Client: A tyrosine on one of the target's helices lies against both a phenylalanine and an aspartate of my nanobody. The target is a DUF1811 domain-containing protein from Bacillales.

Its sequence: MRYSDMNEIELVKETERLRREAKRKVNEGKFHEVNVLEQKYYFAKSYLMNPEDIEPGTVYHVHGEAGIFKVNFVRGVMAWGYVNNQHPEVAFPIGRLYRPDWSDKGDCNE

The starting nanobody: DVQLVESGGGLVQPGGSLRLSCAASESFISGTTMAWYRQGPGEQRELVAVILFDDLTTYADSVKGRFTISRDNAKNMVYLLMSNLRPEDTAVYYCNRYSATPWGQGTQVTVSS

Computed backbone of the complex, before any changes:
């Protein structure tokens, strides 16, 4: 089942499954599989968010990436923009975006 | 490129406590999987504690209940709080992303009477 086809209850259960599987893969030393589970986690989280809460023109940090991401636009659950004002334009799932430190709780009501 | 620097090690008596720090050269600590490892004299590097991308933690059996991994987004820091230290915890401690990044120099922890 694709994440876009899941309701909120199904998506929450999927995020819990991914967290438990990641813990198991850590205990097995499977680094690449943990990285894949992390990416899936943020895709699932993106479908639990409202894309309208991401503000074009605003700067965000991106979980797991160095630099600052300035959003140009959002299409579906993907935010498009530039890291450190440098080409090329790239996209991240909105669930990977968070605001700078003085906003410790983030903007997002979950 | 991201560079990780460990600090906070030292000489401590058995039963004592230390807090290790891991600083990143760039702001990216929130939401990633980070880990502490250690390497004792003549031993291979072993995983000690992991904080997952969603802040779920897991620990090696030898340190469960004594060590706590945590992170501070405001300071770009990952920590390892070590309590009730034992001589067998003597090692160089390293932090790393749970992916293949270069190792730092580590920080020496020595637990001795």
């Amino acid at each position: 089942m694709r994440y876009s086809d899941m309701n909120e209850i199904e998506l929450v259960k999927e995020t819990e499954r991914l967290r438990r599987e990641a813990k198991r893969k850590v205990n097995e030393g499977k680094f690449h599989e943990v990285n894949v589970l992390e990416q899936k986690y943020y895709f699932a989280k993106s479908y639990l968010m409202n894309p309208e809460d991401i503000e074009p023109g605003t700067v965000y940090h991106v979980h797991g990436e160095a630099g600052i991401f300035k959003v140009n636009f959002v299409r579906g659950v993907m935010a498009w923009g530039y890291v450190n004002n440098q080409h090329p334009e790239v996209a991240f799932p909105i669930g990977r975006l968070y605001r700078p430190d003085w906003s410790d709780k983030g903007d997002c009501n979950e | 490129d991201v560079q990780l620097v460990e600090s906070g090690g030292g000489l401590v008596q058995p039963g004592g406590s230390l807090r290790l720090s891991c600083a990143a050269s760039e702001s990216f600590i929130s939401g990633t999987t980070m880990a502490w490892y250690r390497q004792g004299p003549g031993e291979q590097r072993e995983l000690v504690a992991v904080i997952l991308f969603d802040d779920l933690t897991t620990y090696a059996d030898s340190v469960k209940g004594r060590f706590t991994i945590s992170r501070d987004n405001a300071k770009n820091m990952v920590y390892l709080l070590m309590s009730n230290l034992r001589p067998e915890d003597t090692a160089v401690y390293y932090c790393n992303r749970y992916s293949a990044t270069p190792w730092g120099q580590g920080t020496q922890v020595t637990v001795s009477s």

Consultant: Every structure and outcome I describe is computed, not measured. Numbering runs sequentially along each chain, without an antibody scheme.

Client: The binder's Leu52, in CDR2, rests on the target's Ala22 and Lys23. What happens with Leu52Pro?

Consultant: Predicted binding gets far weaker, and no reliable pose emerges. Proline probably distorts the loop while removing leucine's hydrophobic contact.

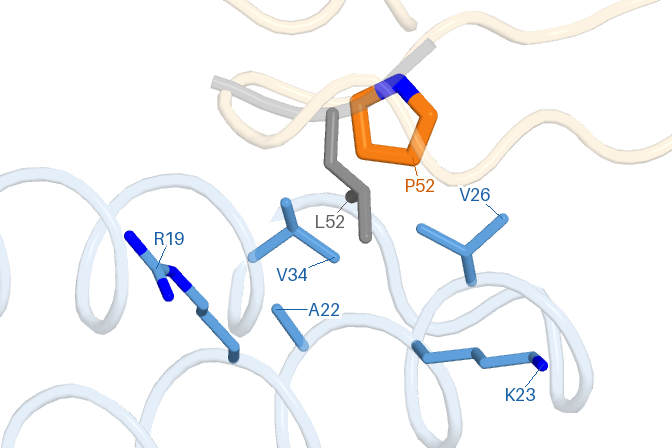
Leu52Pro near the target's Ala22, Lys23 and Val26, with the old side chain gray, the new one orange and target residues blue. Each close-up shows one of several predicted models, with close polar atoms joined by dashes; the text goes by what most predictions agree on, which may be fewer bonds.

Client: Phe28, in CDR1, only grazes the target's Gly64 and Glu65. My colleague thinks Phe28Tyr binds more poorly. Is that true?

Consultant: No, it is predicted to bind more strongly, so we keep it. Tyrosine grazes the same residues, while the binder's Ser99 now meets the target's Phe31. The local contacts don't explain the gain.

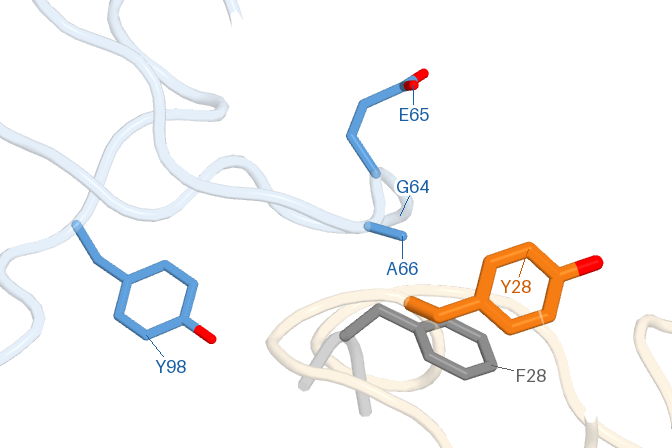
Phe28Tyr beside the target's Gly64, Glu65 and Ala66.

Client: Starting from that lightly touching tyrosine, is Tyr28Arg bad news?

Consultant: It's neutral in the predictions, so tyrosine stays. Arginine hydrogen-bonds to the target's His61 and the backbone of Gly64, Glu65 and Gly67, but the binder's Glu26 and Ser27 lose contacts there. The gains and losses may cancel.

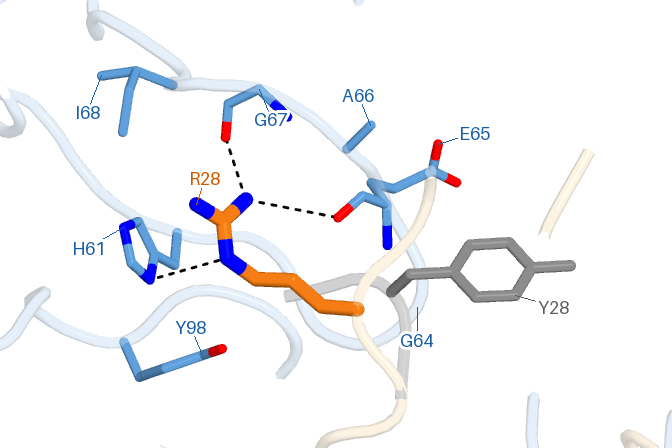
Tyr28Arg with the target's His61, Gly64, Glu65 and Gly67.

Client: Thr32, in CDR1, brushes the target's Glu38, Tyr42, His63 and Gly64. Tell me plainly whether Thr32His helps or harms.

Consultant: It harms predicted binding. Histidine presses on Gly64, and although CDR2 gains contacts, the binder's Ser27 and Ser30 lose hydrogen bonds to Gly64 and His63. The ring may fit this spot poorly.

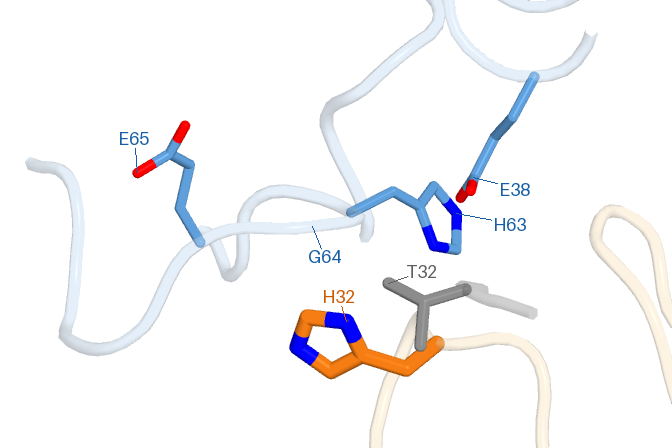
Thr32His among the target's Glu38, His63 and Gly64.

Client: Arg97, in CDR3, hydrogen-bonds to the target's Gly64 backbone. Is binding preserved, improved or reduced with Arg97Tyr?

Consultant: Reduced, by prediction. Tyrosine finds no lasting contact, and the binder's Ser27 loses hydrogen bonds to the same target loop. Perhaps a rigid ring here unsettles CDR1.

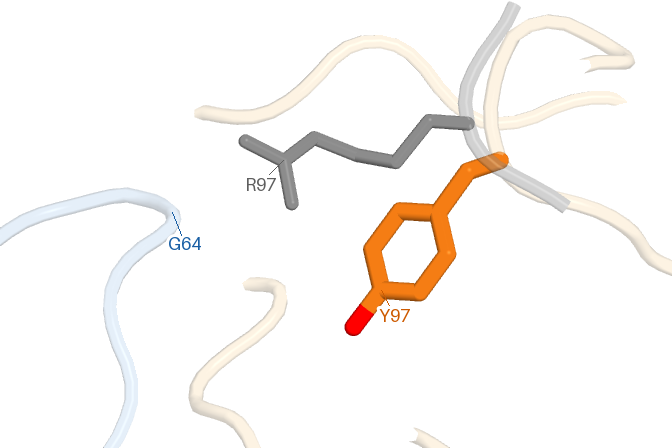
Arg97Tyr near the target's Gly64.

Client: Phe53, in CDR2, nestles among the target's Arg19, Ala22, Leu37, Glu38 and Tyr41. What if we go with Phe53Thr?

Consultant: Expected binding falls sharply, with no trustworthy pose. Threonine is probably far too small to cover the helical surface that the aromatic ring buries.

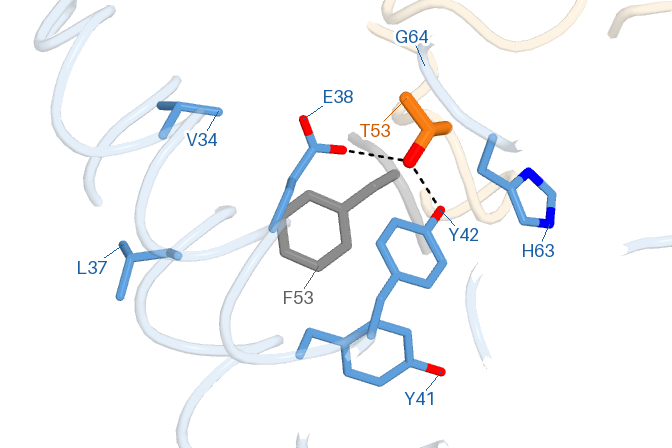
Phe53Thr with the target's Leu37, Glu38 and Tyr41.

Client: Gly31, in CDR1, hydrogen-bonds through its backbone to the target's Tyr42. Is my colleague right to expect poorer binding from Gly31Gln?

Consultant: Yes, the predictions agree. That bond survives, and glutamine adds others to the target's His63 and Asp104, so the contacts don't explain the loss. The loop may need glycine's small size or backbone freedom.

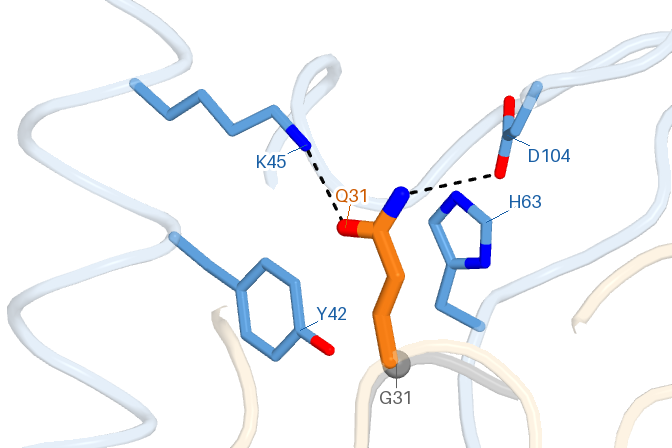
Gly31Gln near the target's Tyr42, His63 and Asp104.

Client: The binder's Tyr98, in CDR3, lies on the target's Val26, Phe31 and Val34. Is Tyr98Val bad news?

Consultant: No, computed binding holds level, and we leave tyrosine in place. Valine gives up Val26 but keeps Phe31 and Val34, adding a backbone hydrogen bond to the target's Asn35. A smaller hydrophobic group apparently suffices.

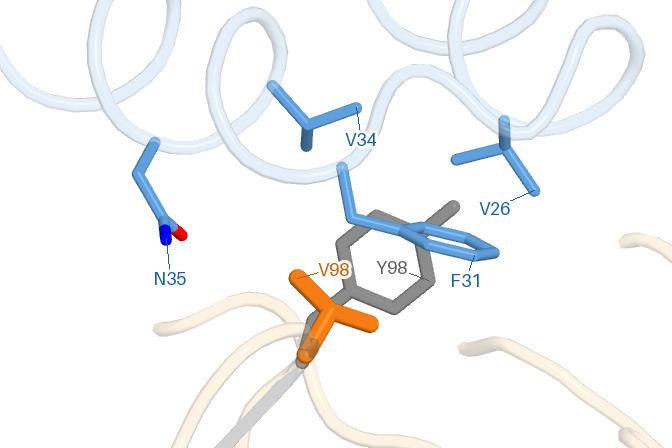
Tyr98Val with the target's Val26, Phe31, Val34 and Asn35.

Client: Back to Gly31 and its bond to the target's Tyr42. Does Gly31Ala help or harm?

Consultant: The modelled effect is harmful. The bond remains and the methyl touches the target's His63, but the binder's Glu26 and Thr58 lose contacts. Even a tiny side chain seems to shift the fit.

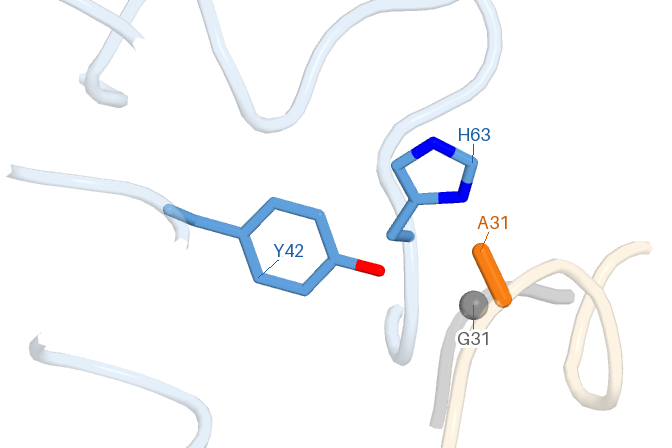
Gly31Ala beside the target's Tyr42 and His63.

Client: Thr57, in CDR2, hardly reaches the target's Lys23. Does Thr57Asp preserve, improve or reduce binding?

Consultant: Predicted binding is preserved, and we don't adopt the change. Aspartate makes no persistent contact, so its charge probably goes unused.

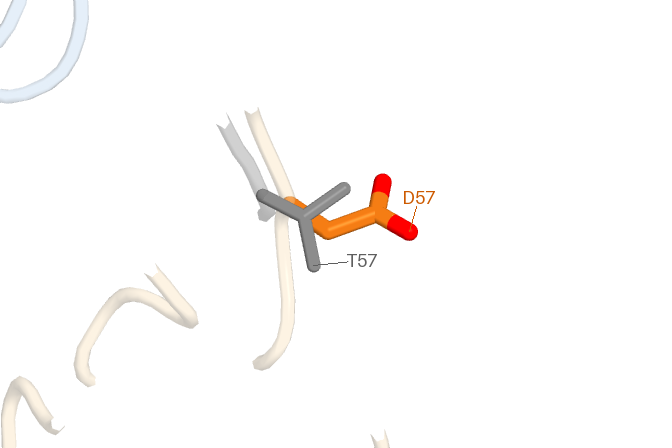
Thr57Asp, with no target residue close enough to draw.

Client: Next door, Leu56 leans on the target's Arg19 in the best design so far. What happens with Leu56Asp?

Consultant: Predicted binding improves, and the change joins Tyr28. Aspartate forms a salt bridge with the target's Lys23, while the binder's Leu52 gains contact with Val26. A carboxylate likely suits this positively charged helix face better than leucine.

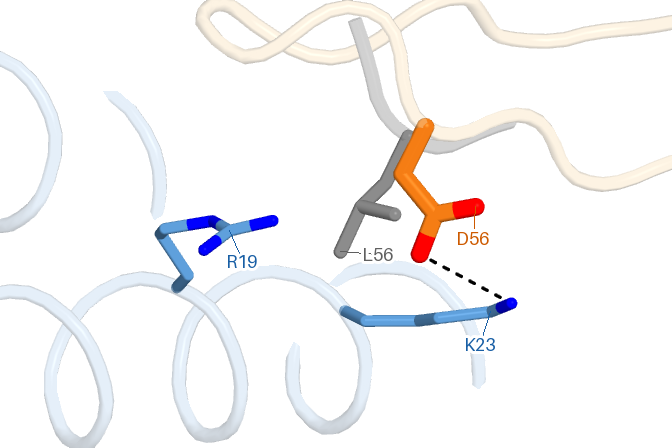
Leu56Asp with the target's Arg19 and Lys23.

Client: The binder's Glu26, in CDR1, skims the target's Ala66 and Gly67. My colleague suspects Glu26His binds more poorly. Your opinion?

Consultant: Computed binding is comparable, so glutamate stays. Histidine only skims the target's Ala66 and Glu110, suggesting a peripheral position.

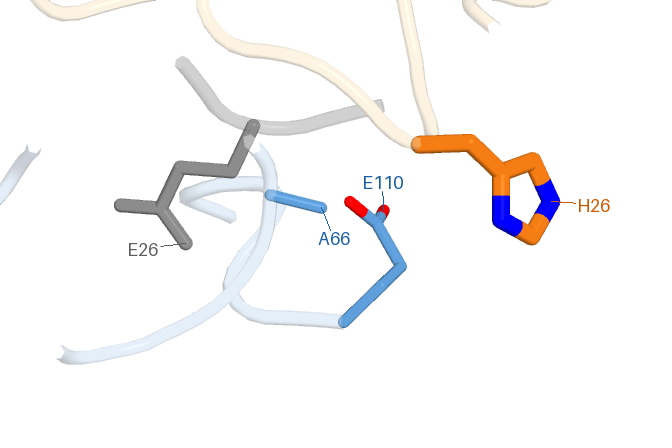
Glu26His near the target's Ala66 and Glu110, with the old binder laid onto the new pose.

Client: Ser27, in CDR1, touches the target's His61 and Tyr98 and hydrogen-bonds to the Gly64 and Glu65 backbone, while Gly31 holds the target's Tyr42. Is Ser27Leu+Gly31Arg bad news?

Consultant: Yes, predicted binding suffers badly. Leucine merely rests on Gly64, without serine's bonds. Arginine lies against the target's Tyr42, His63 and Tyr98, and the binder's Ser30 loses its bond to His63. Added bulk probably disrupts CDR1, though I can't divide the blame.

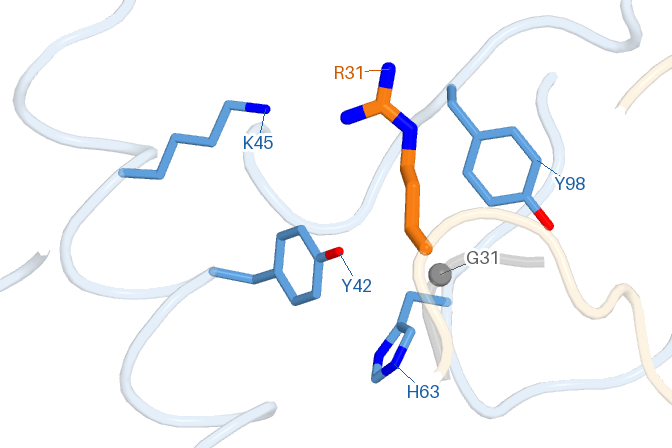
Gly31Arg with the target's Tyr42, His63 and Tyr98.

Client: Ser30, in CDR1, hydrogen-bonds to the target's His63 and Gly64, and Arg97 also bonds to Gly64. Plainly, does Ser30Asp+Arg97Asn help or harm?

Consultant: Neither, in the predictions, so neither change is kept. Aspartate holds His63 through its backbone, and asparagine loses touch with the target. The binder's Val2, Ser27 and Tyr28 gain contacts that may compensate, so arginine's bond looks dispensable here.

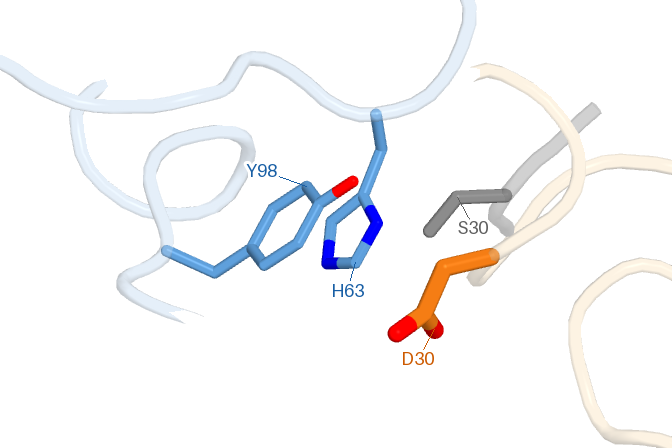
Ser30Asp, from the paired change, beside the target's His63 and Tyr98.

Client: Thr32 now sits lightly against the target's Glu38 and Gly64. Is binding preserved, improved or reduced after Thr32Ser?

Consultant: It is expected to be reduced. Serine makes the same faint contacts, so they offer no explanation. Threonine's methyl may fill space or steady the loop.

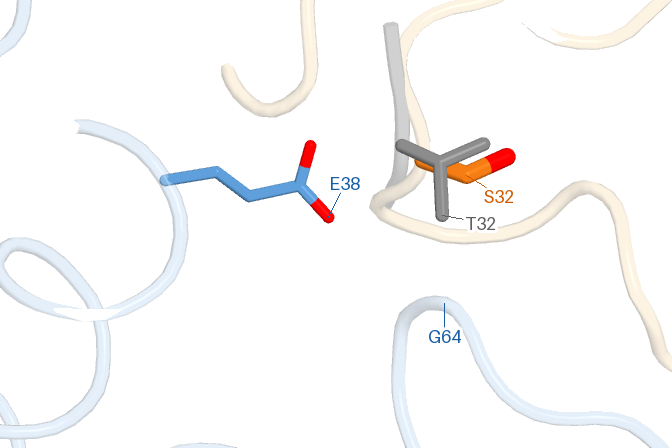
Thr32Ser between the target's Glu38 and Gly64.

Client: What happens with Ser30Asp alone, replacing the serine bonded to the target's His63 and Gly64?

Consultant: Predicted binding is roughly unchanged, and serine stays. Aspartate loses the Gly64 bond but lies against the target's His63 and Tyr98, with a backbone bond to His63. That may be an even trade.

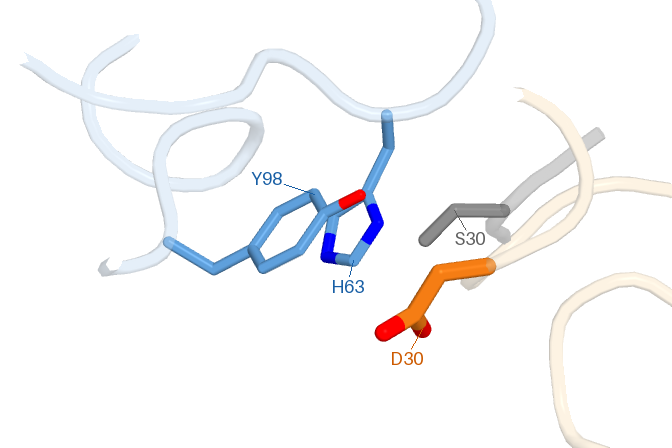
Ser30Asp alone, with the target's His63 and Tyr98.

Client: Thr32 brushes the target's Glu38 and Gly64, and Ser99, in CDR3, now has no stable contact. My colleague expects Thr32Val+Ser99Gly to bind more poorly. Is that so?

Consultant: No, it is predicted to bind more strongly, and both changes are kept. Valine settles against Glu38 and Gly64, while glycine just grazes the target's Phe31. A compact, branched side chain at 32 would fit the histidine and serine results, but neither change appears alone, so the credit is uncertain.

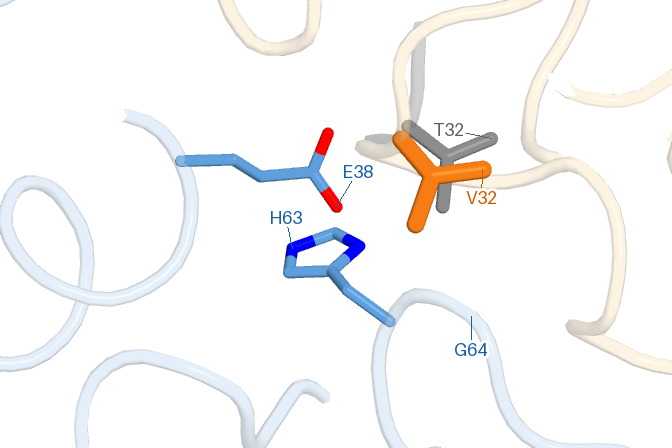
Thr32Val among the target's Glu38, His63 and Gly64.

Client: Which design is best overall?

Consultant: The one carrying Phe28Tyr+Thr32Val+Leu56Asp+Ser99Gly. It has a confidently modelled interface and is predicted to bind far better than the start.

Its sequence: DVQLVESGGGLVQPGGSLRLSCAASESYISGVTMAWYRQGPGEQRELVAVILFDDDTTYADSVKGRFTISRDNAKNMVYLLMSNLRPEDTAVYYCNRYGATPWGQGTQVTVSS

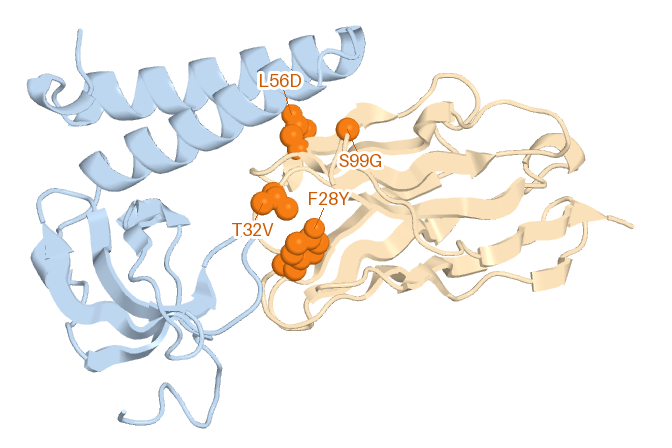
The final complex, target pale blue and binder pale orange, with side chains that differ from the start as orange spheres.

Client: So what does this target want from a binder?

Consultant: On its helices, the predictions favor hydrophobic cover with acidic residues alongside. The binder's Leu52 covers Ala22, Lys23 and Val26, and its aromatic Phe53 reaches Leu37 and Tyr41. Its Asp54 and Asp56 pair with the target's Arg19 and Lys23. Binder position 98 takes tyrosine or valine against the target's Phe31 and Val34.

Along the target's loop from His63 to Gly67, they favor a close-fitting CDR1: hydrogen-bonding Ser27, tyrosine or arginine at 28, serine or aspartate at 30, glycine at 31, and valine at 32, as seen together with Gly99.

They argue against proline at binder position 52, shrinking Phe53, any side chain at 31, histidine or serine at 32, and tyrosine at 97. Extra hydrogen bonds alone are no guarantee of better predicted binding.